# A helical minibinder against a molybdenum cofactor synthesis protein

The starting design was a 64-residue minibinder that laid its second and third helices against the target, a molybdenum cofactor synthesis domain-containing protein from Alphaproteobacteria. All structures and binding effects described here were computed, not measured.

Target sequence: MTKIVTAGVILIGDELLSGRTQDTNLSSIAKFLTPLGVTIGEARIIADNANIISQTVKDFSDRFDYVFTTGGIGPTHDDITADSIASAFGIGISEREDALNVLRKRYSDEELNAARRRMARVPDGAVLIDNPVSQAPGFQTKNVFTMAGVPQIMKGMLADVAHRIEGGAKTFSISVTASGIGEGDAAAPLAAIESQYSGVSLGSYPFFNDDLRGVNFVARGRDMVILDEVKEKLEKLVFELSANE

Starting binder: GPIEMLRDILANVESMTKEEFVDAYNNMEDAFLDEKDENGVSEDYEDEVWDLIQKAFKAHEAAQ

Co-folded model of the target and the binder:
Amino acid sequence: MTKIVTAGVILIGDELLSGRTQDTNLSSIAKFLTPLGVTIGEARIIADNANIISQTVKDFSDRFDYVFTTGGIGPTHDDITADSIASAFGIGISEREDALNVLRKRYSDEELNAARRRMARVPDGAVLIDNPVSQAPGFQTKNVFTMAGVPQIMKGMLADVAHRIEGGAKTFSISVTASGIGEGDAAAPLAAIESQYSGVSLGSYPFFNDDLRGVNFVARGRDMVILDEVKEKLEKLVFELSANE
Amino acid sequence: GPIEMLRDILANVESMTKEEFVDAYNNMEDAFLDEKDENGVSEDYEDEVWDLIQKAFKAHEAAQ
């Protein structure tokens, strides 16, 4: 049986918590991790607060095989993620020459002011993450991958993370459409089917389409042989529920 | 400023190479961050810049 490899995702931003900005990075990270055989076990949106970042990073680092953070690595005073991660692990942070050299691809020595040099401060021992868009590096500290908050920049950074991930068991899904069926009529039968299969989760998703209504049943699990069996039971359920409508 | 730079990117995006787009984006990002560092920016202005950034990336991806 292939090991389950897990990740935690930490979305850092006061603007996310206030509702001023809608997060799209969680879904991008999920889409990146799924084909690599990594399951997200938890995601959290947290404030730009040093203690909260440090505590969450340490907790997630201890509980998950990999941790992904987004936000708080820009050049301004309120970009505190690097310092907070160093604090989480009780390690130093310093301006590193390799990070400065990356920034020099974009900035002359005169342009590389104090604010921009802050982006070269990374936790001791960190491995830089390439940023093909804006050059300012992300970094990996232990099992924590720290990336920018701008979605397209973050996506570019993920390309350099892929080779660092050793994945495990993949999660598969199947779906069965139940036209003309109410979610309420399916609830008890769905729970009964789910209870027969450890490691399978069933969900129902109602829809409306051209005056038709119904439910999409989705089963997720790690064994396609089992999911094929569940699919057959779901198809039988749809037939039975349709016959009584 | 940054908003004008983003609007210029959007106006020319269909003729921009990937390299030209990245350079233009980075010039805009520098102008924005310098403005924020020197003077601060309002949340409404920052939200507008963010919205235009997303539009610029989406338009460039669609043009590829």

On binder helix 2, Asn26, Glu29, Asp30 and Asp34 faced a basic patch formed by the target's Arg106 and Arg116, while Leu33 rested on the target's Pro75. On helix 3, Glu43 paired with the target's Arg20, Trp50 lay against its Thr21, Val150 and Pro151, and Phe57 and Glu61 met its Gln152. Each mutant was built on the running best and compared with it.

## Along helices 2 and 3

F57R/E61R was computed to be unfavorable. The binder's Phe57 had leaned on the target's Gln152, and Glu61 had hydrogen-bonded to it. With two long, positive side chains in their place, the binder could not be positioned reliably, and the starting design was kept.

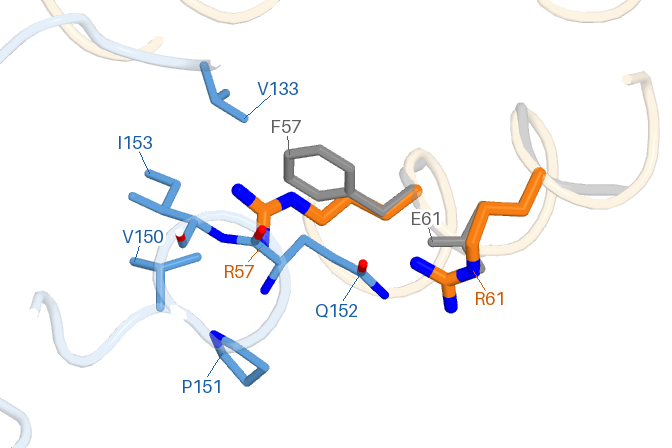
F57R/E61R laid onto the earlier pose near target Val150, Gln152 and Ile153, with old side chains gray, new ones orange and target residues blue. Each close-up shows one of several predicted models, with close polar atoms joined by dashes; only those that persist from model to model count as bonds in the text.

With V22I/L33I the modelled interface improved, giving a new running best. Binder position 22 still only grazed the target's Val133, and Ile33 sat on its Pro75 as leucine had. The gains were nearby: the binder's Lys36 bonded to target Thr76 and Asp78, and Asp30 gained a backbone hydrogen bond with target Arg116. The branched isoleucine may have seated the helix a little differently.

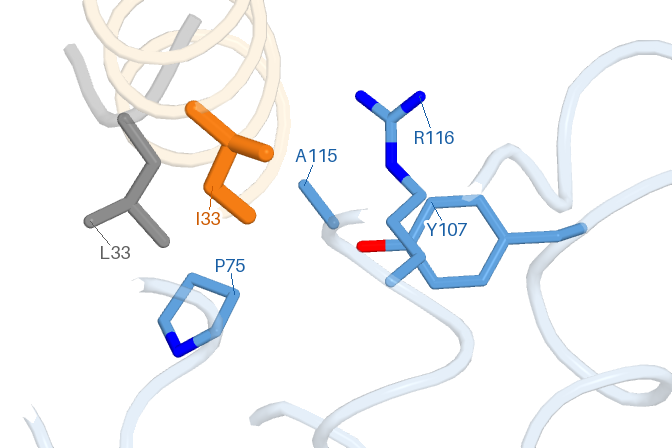
L33I beside target Pro75, Tyr107, Ala115 and Arg116.

Q54M/E61K was predicted to be harmful and was dropped. The binder's Gln54 had merely brushed the target's Thr21 and Gln22, whereas Glu61 had lain against its Gln152 and accepted a hydrogen bond, something a lysine side chain cannot do. The mutant's placement was too uncertain to tell which swap mattered.

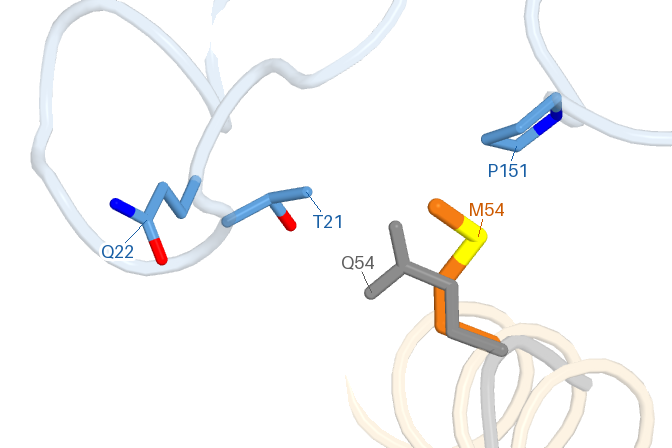
Q54M near target Thr21, Gln22 and Pro151.

The modelled interface deteriorated with N26A/E46R, which was not kept. The binder's Asn26 had fitted against the target's Arg106 and Ser134 and hydrogen-bonded to the backbone of its Val133, a reach that alanine lacks. Arginine at 46 removed an acid lying close to target Asp78, which looked helpful on paper, but no dependable binding mode emerged.

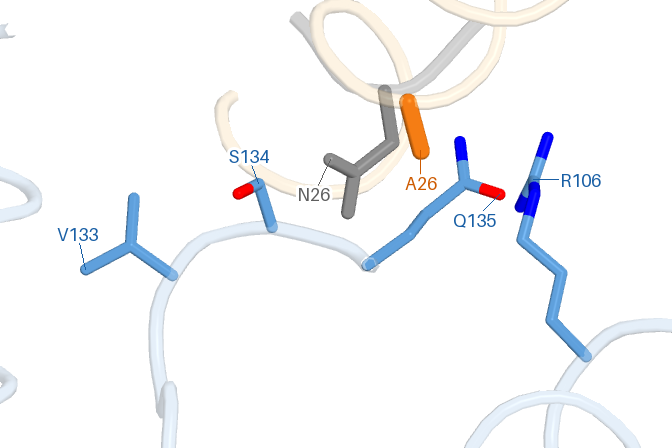
N26A among target Arg106, Val133, Ser134 and Gln135.

## The middle of helix 3 and its neighbors

K18T/D37A/Q54L was computed to be favorable and became the running best. Binder position 18 stayed clear of the target, and Ala37 made less contact with target Ala115 than the aspartate had. Leu54 settled against the target's Pro151, where glutamine had made only glancing contacts nearby. A leucine against a proline ring buries nonpolar surface, a plausible but unisolated source of the gain.

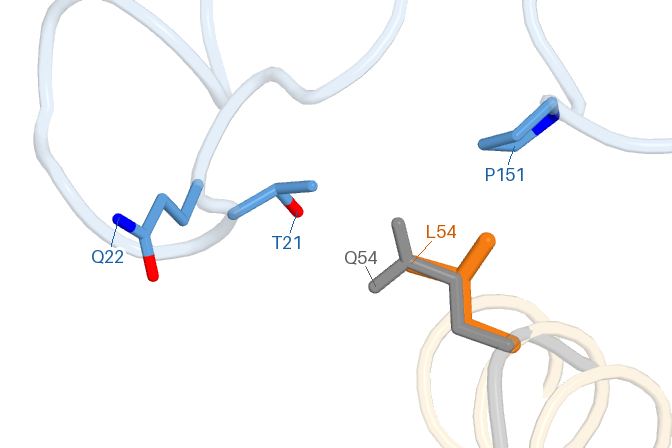
Q54L beside target Thr21, Gln22 and Pro151.

D34Y/F57H was predicted to be severely harmful and was discarded. The binder's Asp34 had held the target's Arg116 in a salt bridge and its Asn113 in a hydrogen bond, while Phe57 had covered target Val150 and Gln152. The swaps removed a complementary charge and made a nonpolar ring polar, and the model could no longer dock the binder with certainty.

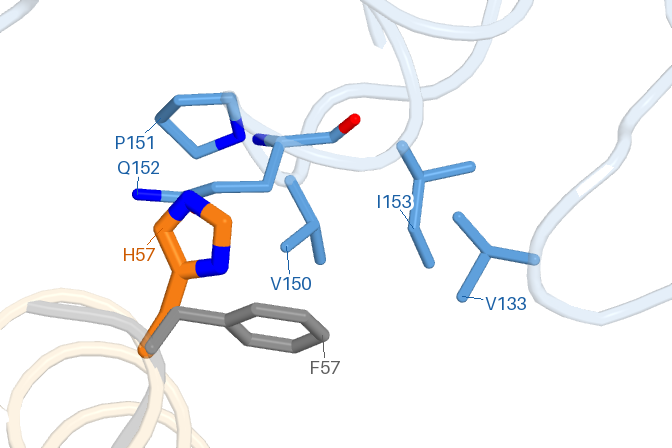
F57H laid onto the earlier pose near target Val133, Val150, Gln152 and Ile153.

D8E/W50L/K58S improved the modelled interface, and all three swaps were carried forward. Binder position 8 lay away from the target, and 58 only skimmed its Gln152. Trp50 had pressed on target Val150; the smaller Leu50 lay against target Glu15 instead, and the binder's Glu43 regained its salt bridge to Arg20. Less bulk may have let helix 3 sit more comfortably.

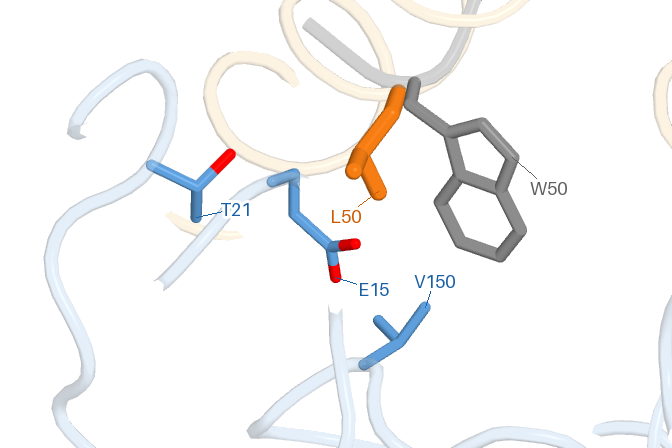
W50L among target Glu15, Thr21 and Val150.

With I33L/L50W, which restored two starting residues, the modelled interface deteriorated sharply, so the running best stood. Binder position 33 touched the target's Pro75 either way. Trp50 left target Glu15 for Thr21 and Val150, even hydrogen-bonding to the threonine. These contacts do not explain the loss, although the result agreed with both earlier gains at these positions.

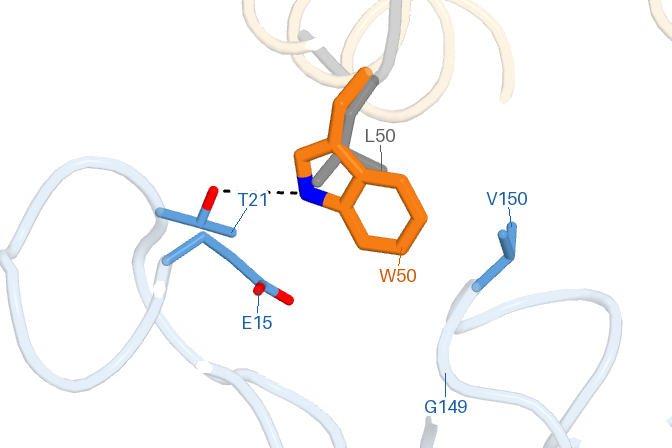
L50W among target Glu15, Thr21, Gly149 and Val150.

D30A/A37R/E46D/F57M was computed to be strongly unfavorable and was set aside, with no trustworthy pose. The binder's Asp30 had bridged the target's Arg106 and Arg116 and hydrogen-bonded to its Tyr107, and Phe57 had spanned target Val133, Val150 and Gln152. Alanine gave up that polar side chain and methionine the flat ring. Arg37 also added positive charge near the basic patch, while position 46 stayed acidic, so blame could not be apportioned.

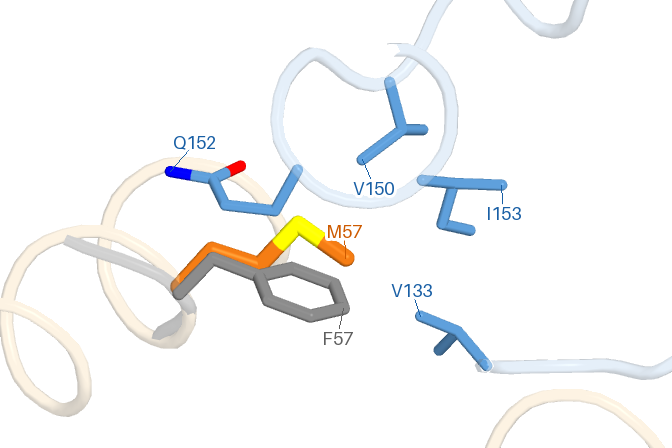
F57M laid onto the earlier pose near target Val133, Val150, Gln152 and Ile153.

## Charged residues around the interface

E35L/E46S was predicted to be harmless but no help, and was not adopted. Binder position 35 had no lasting contact in either form. Ser46 removed the like-charge approach to the target's Asp78, but the binder's Lys36 lost its salt bridge to that same aspartate, so the effects may have cancelled.

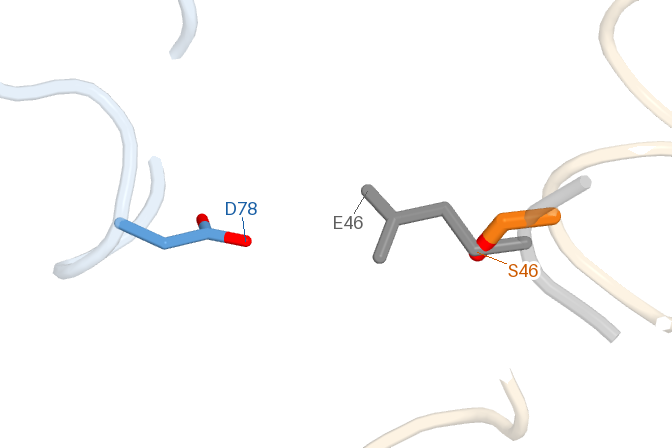
E46S near target Asp78.

T18K/N27D/S58E left the modelled interface essentially unchanged, and the running best remained. Binder positions 18 and 27 did not engage the target before or after, and Glu58 skimmed its Gln152 just as serine had. These exposed sites seemed indifferent to the added charges.

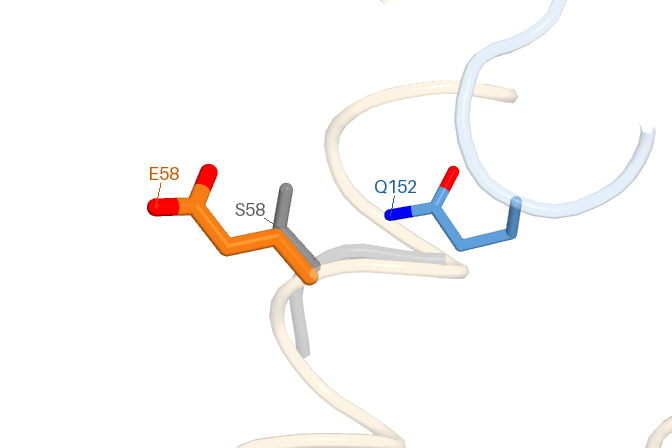
S58E near target Gln152.

The modelled interface deteriorated badly with E29K/D30Q/E46D/F57H, and the mutant was rejected. The binder's Glu29 and Asp30 had both paired with the target's Arg106; one charge was now reversed and the other neutralized. Position 46 stayed acidic, and histidine again replaced Phe57 over the target's Val133 and Val150. No clear docking position survived, and several of these swaps could have been responsible.

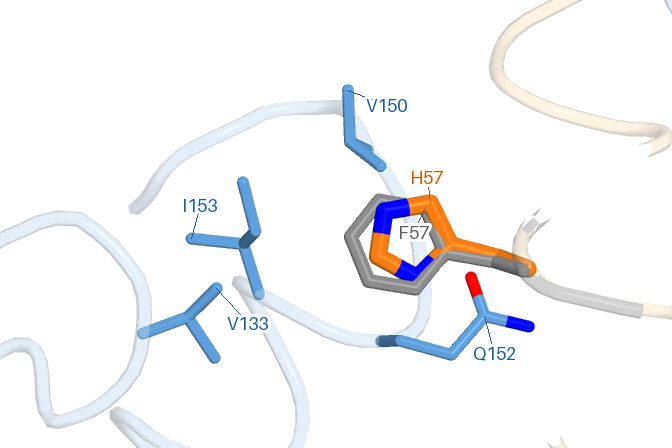
F57H laid onto the earlier pose beside target Val133, Val150, Gln152 and Ile153.

E43D/L54D was computed to be unfavorable and went no further. The binder's shorter Asp43 hardly reached the target's Arg20, with which glutamate had formed a salt bridge. Asp54 lost leucine's contact with target Pro151, and the neighboring Ile53 came away from target Val150. A carboxylate is probably a poor partner for that nonpolar surface.

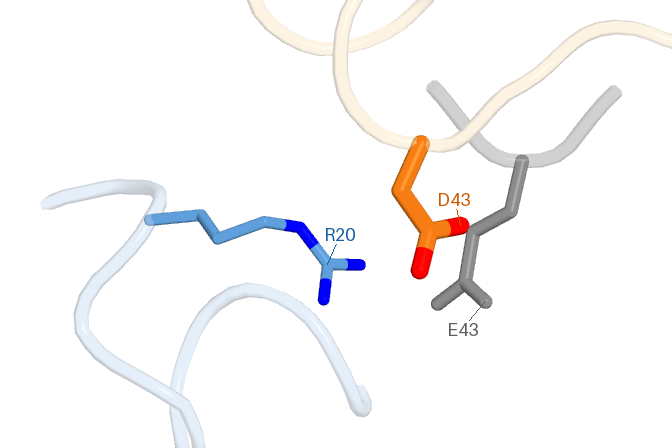
E43D near target Arg20.

## Around the target's Arg106 and Arg20

N26H/E43K was predicted to be helpful and became the running best. The binder's His26 kept asparagine's interactions with the target's Arg106 and Val133 backbone and added a hydrogen bond to the arginine. Lys43 gave up target Arg20 and just reached Asp14, so the old Glu43 salt bridge was evidently dispensable. The binder's Asp51 replaced Asp47 as a partner for Arg20, while Leu54 gained contact with target Val150 and Phe57 with Ile153.

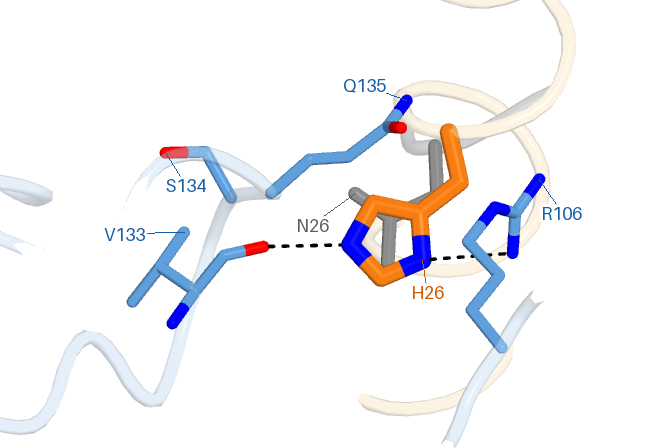
N26H among target Arg106, Val133, Ser134 and Gln135.

The modelled interface improved with D23K/D44E/E46S/K55E, and these swaps were retained. None of the four binder positions had a persistent target contact before or after. The visible change was that the binder's Ile33 now lay against the target's Arg116, so the contacts leave this gain largely unexplained.

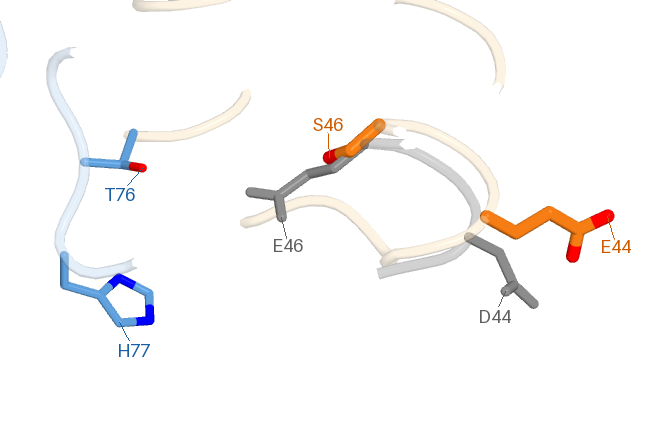
E46S and D44E near target Thr76 and His77.

N27D/D30T was computed to be favorable and was taken into the running best. The binder's Thr30 gave up aspartate's salt bridges but hydrogen-bonded to the target's Arg106, Tyr107 and Gln135, still resting against the tyrosine. Asp27, which had made no contact when tried beside Asp30, now paired with Arg106. The swaps seemed to cooperate, moving the negative charge about one turn along the helix.

Around them, the binder's Tyr25 and His26 gained contact with target Ser134. In exchange, its Glu29 lost the salt bridge to Arg106, Ile33 and Lys36 eased off target Pro75 and Thr76, and Lys23 came close to the like-charged Arg106.

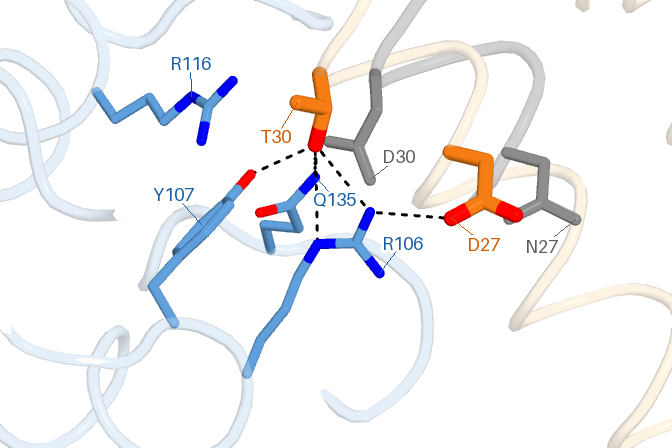
D30T and N27D with target Arg106, Tyr107, Arg116 and Gln135.

A37I/L50A was predicted to be very harmful and was not kept. The binder's Ile37 made fuller contact with the target's Ala115, and Ala50 touched target Thr76 instead of Glu15. Ile33 returned to target Pro75, while His26 lost its contact with Ser134 and a backbone hydrogen bond with Gln135. Added bulk at one site and less at the other may have rocked the binder out of its seat.

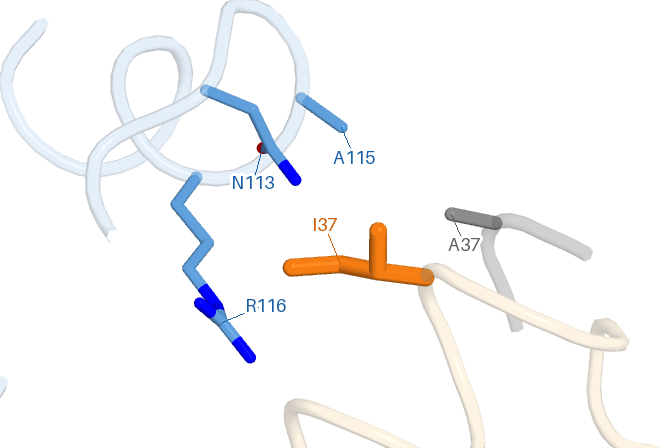
A37I beside target Asn113, Ala115 and Arg116.

H26R/D34V/E61Q was computed to be highly unfavorable, leaving the running best in place. The binder's His26 had nestled among the target's Arg106, Ser134 and Gln135, where arginine would bring extra length and a like charge. Val34 could not keep the salt bridge to target Arg116, and Gln61 neutralized the partner of target Gln152. The pose became too doubtful to separate these effects.

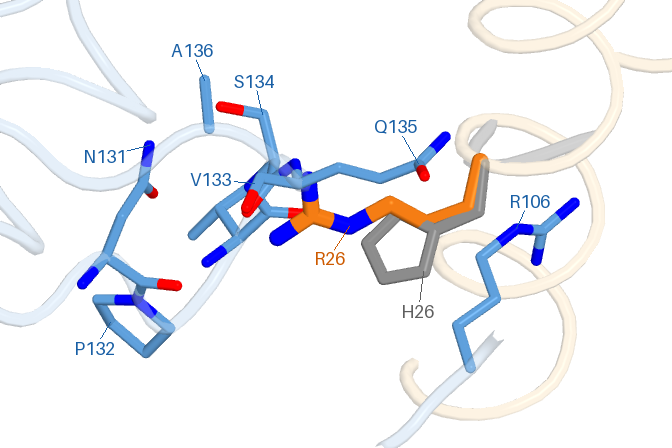
H26R laid onto the earlier pose near target Arg106, Val133, Ser134 and Gln135.

## The interface as a whole

The best design overall was the one produced by N27D/D30T. Its modelled interface was greatly improved over the start and was predicted with confidence.

Final binder: GPIEMLREILANVESMTTEEFIKAYHDMETAFIDEKAENGVSKEYSDEVLDLILEAFSAHEAAQ

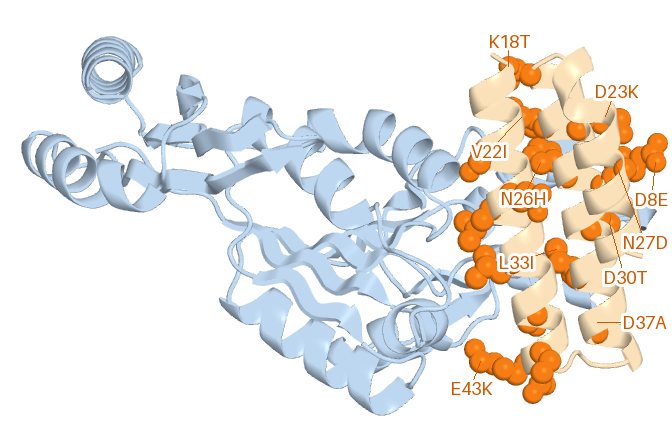
The final complex, with the target pale blue, the binder pale orange and side chains that differ from the start as orange spheres.

Because swaps always came in groups, preferences at single positions remain inferences. On binder helix 2, the predictions favored a compact polar network around the target's Arg106, Tyr107 and Gln135: histidine at 26, aspartate at 27 and threonine at 30, with Glu29 bonding to Gln135. Beside it they favored Ile33 against target Ala115, Arg116 and Met119, a small residue at 37, and matched charges, with Asp34 facing target Arg116 and Lys36 facing Asp78.

On helix 3, they favored a medium-sized leucine at 50 and a nonpolar face of Ile53, Leu54 and Phe57 over the target's Val150, with the phenylalanine also reaching Val133, Gln152 and Ile153. Polar partners flanked that face: binder Lys43 with target Asp14, Asp51 with Arg20, and Glu61 with Gln152.

The predictions argued against alanine or arginine at binder position 26, alanine or glutamine at 30, tryptophan or alanine at 50, and an acid at 54. Every mutant that replaced the binder's Asp34, Phe57 or Glu61 was computed to be unfavorable, so those residues are the safest to leave alone.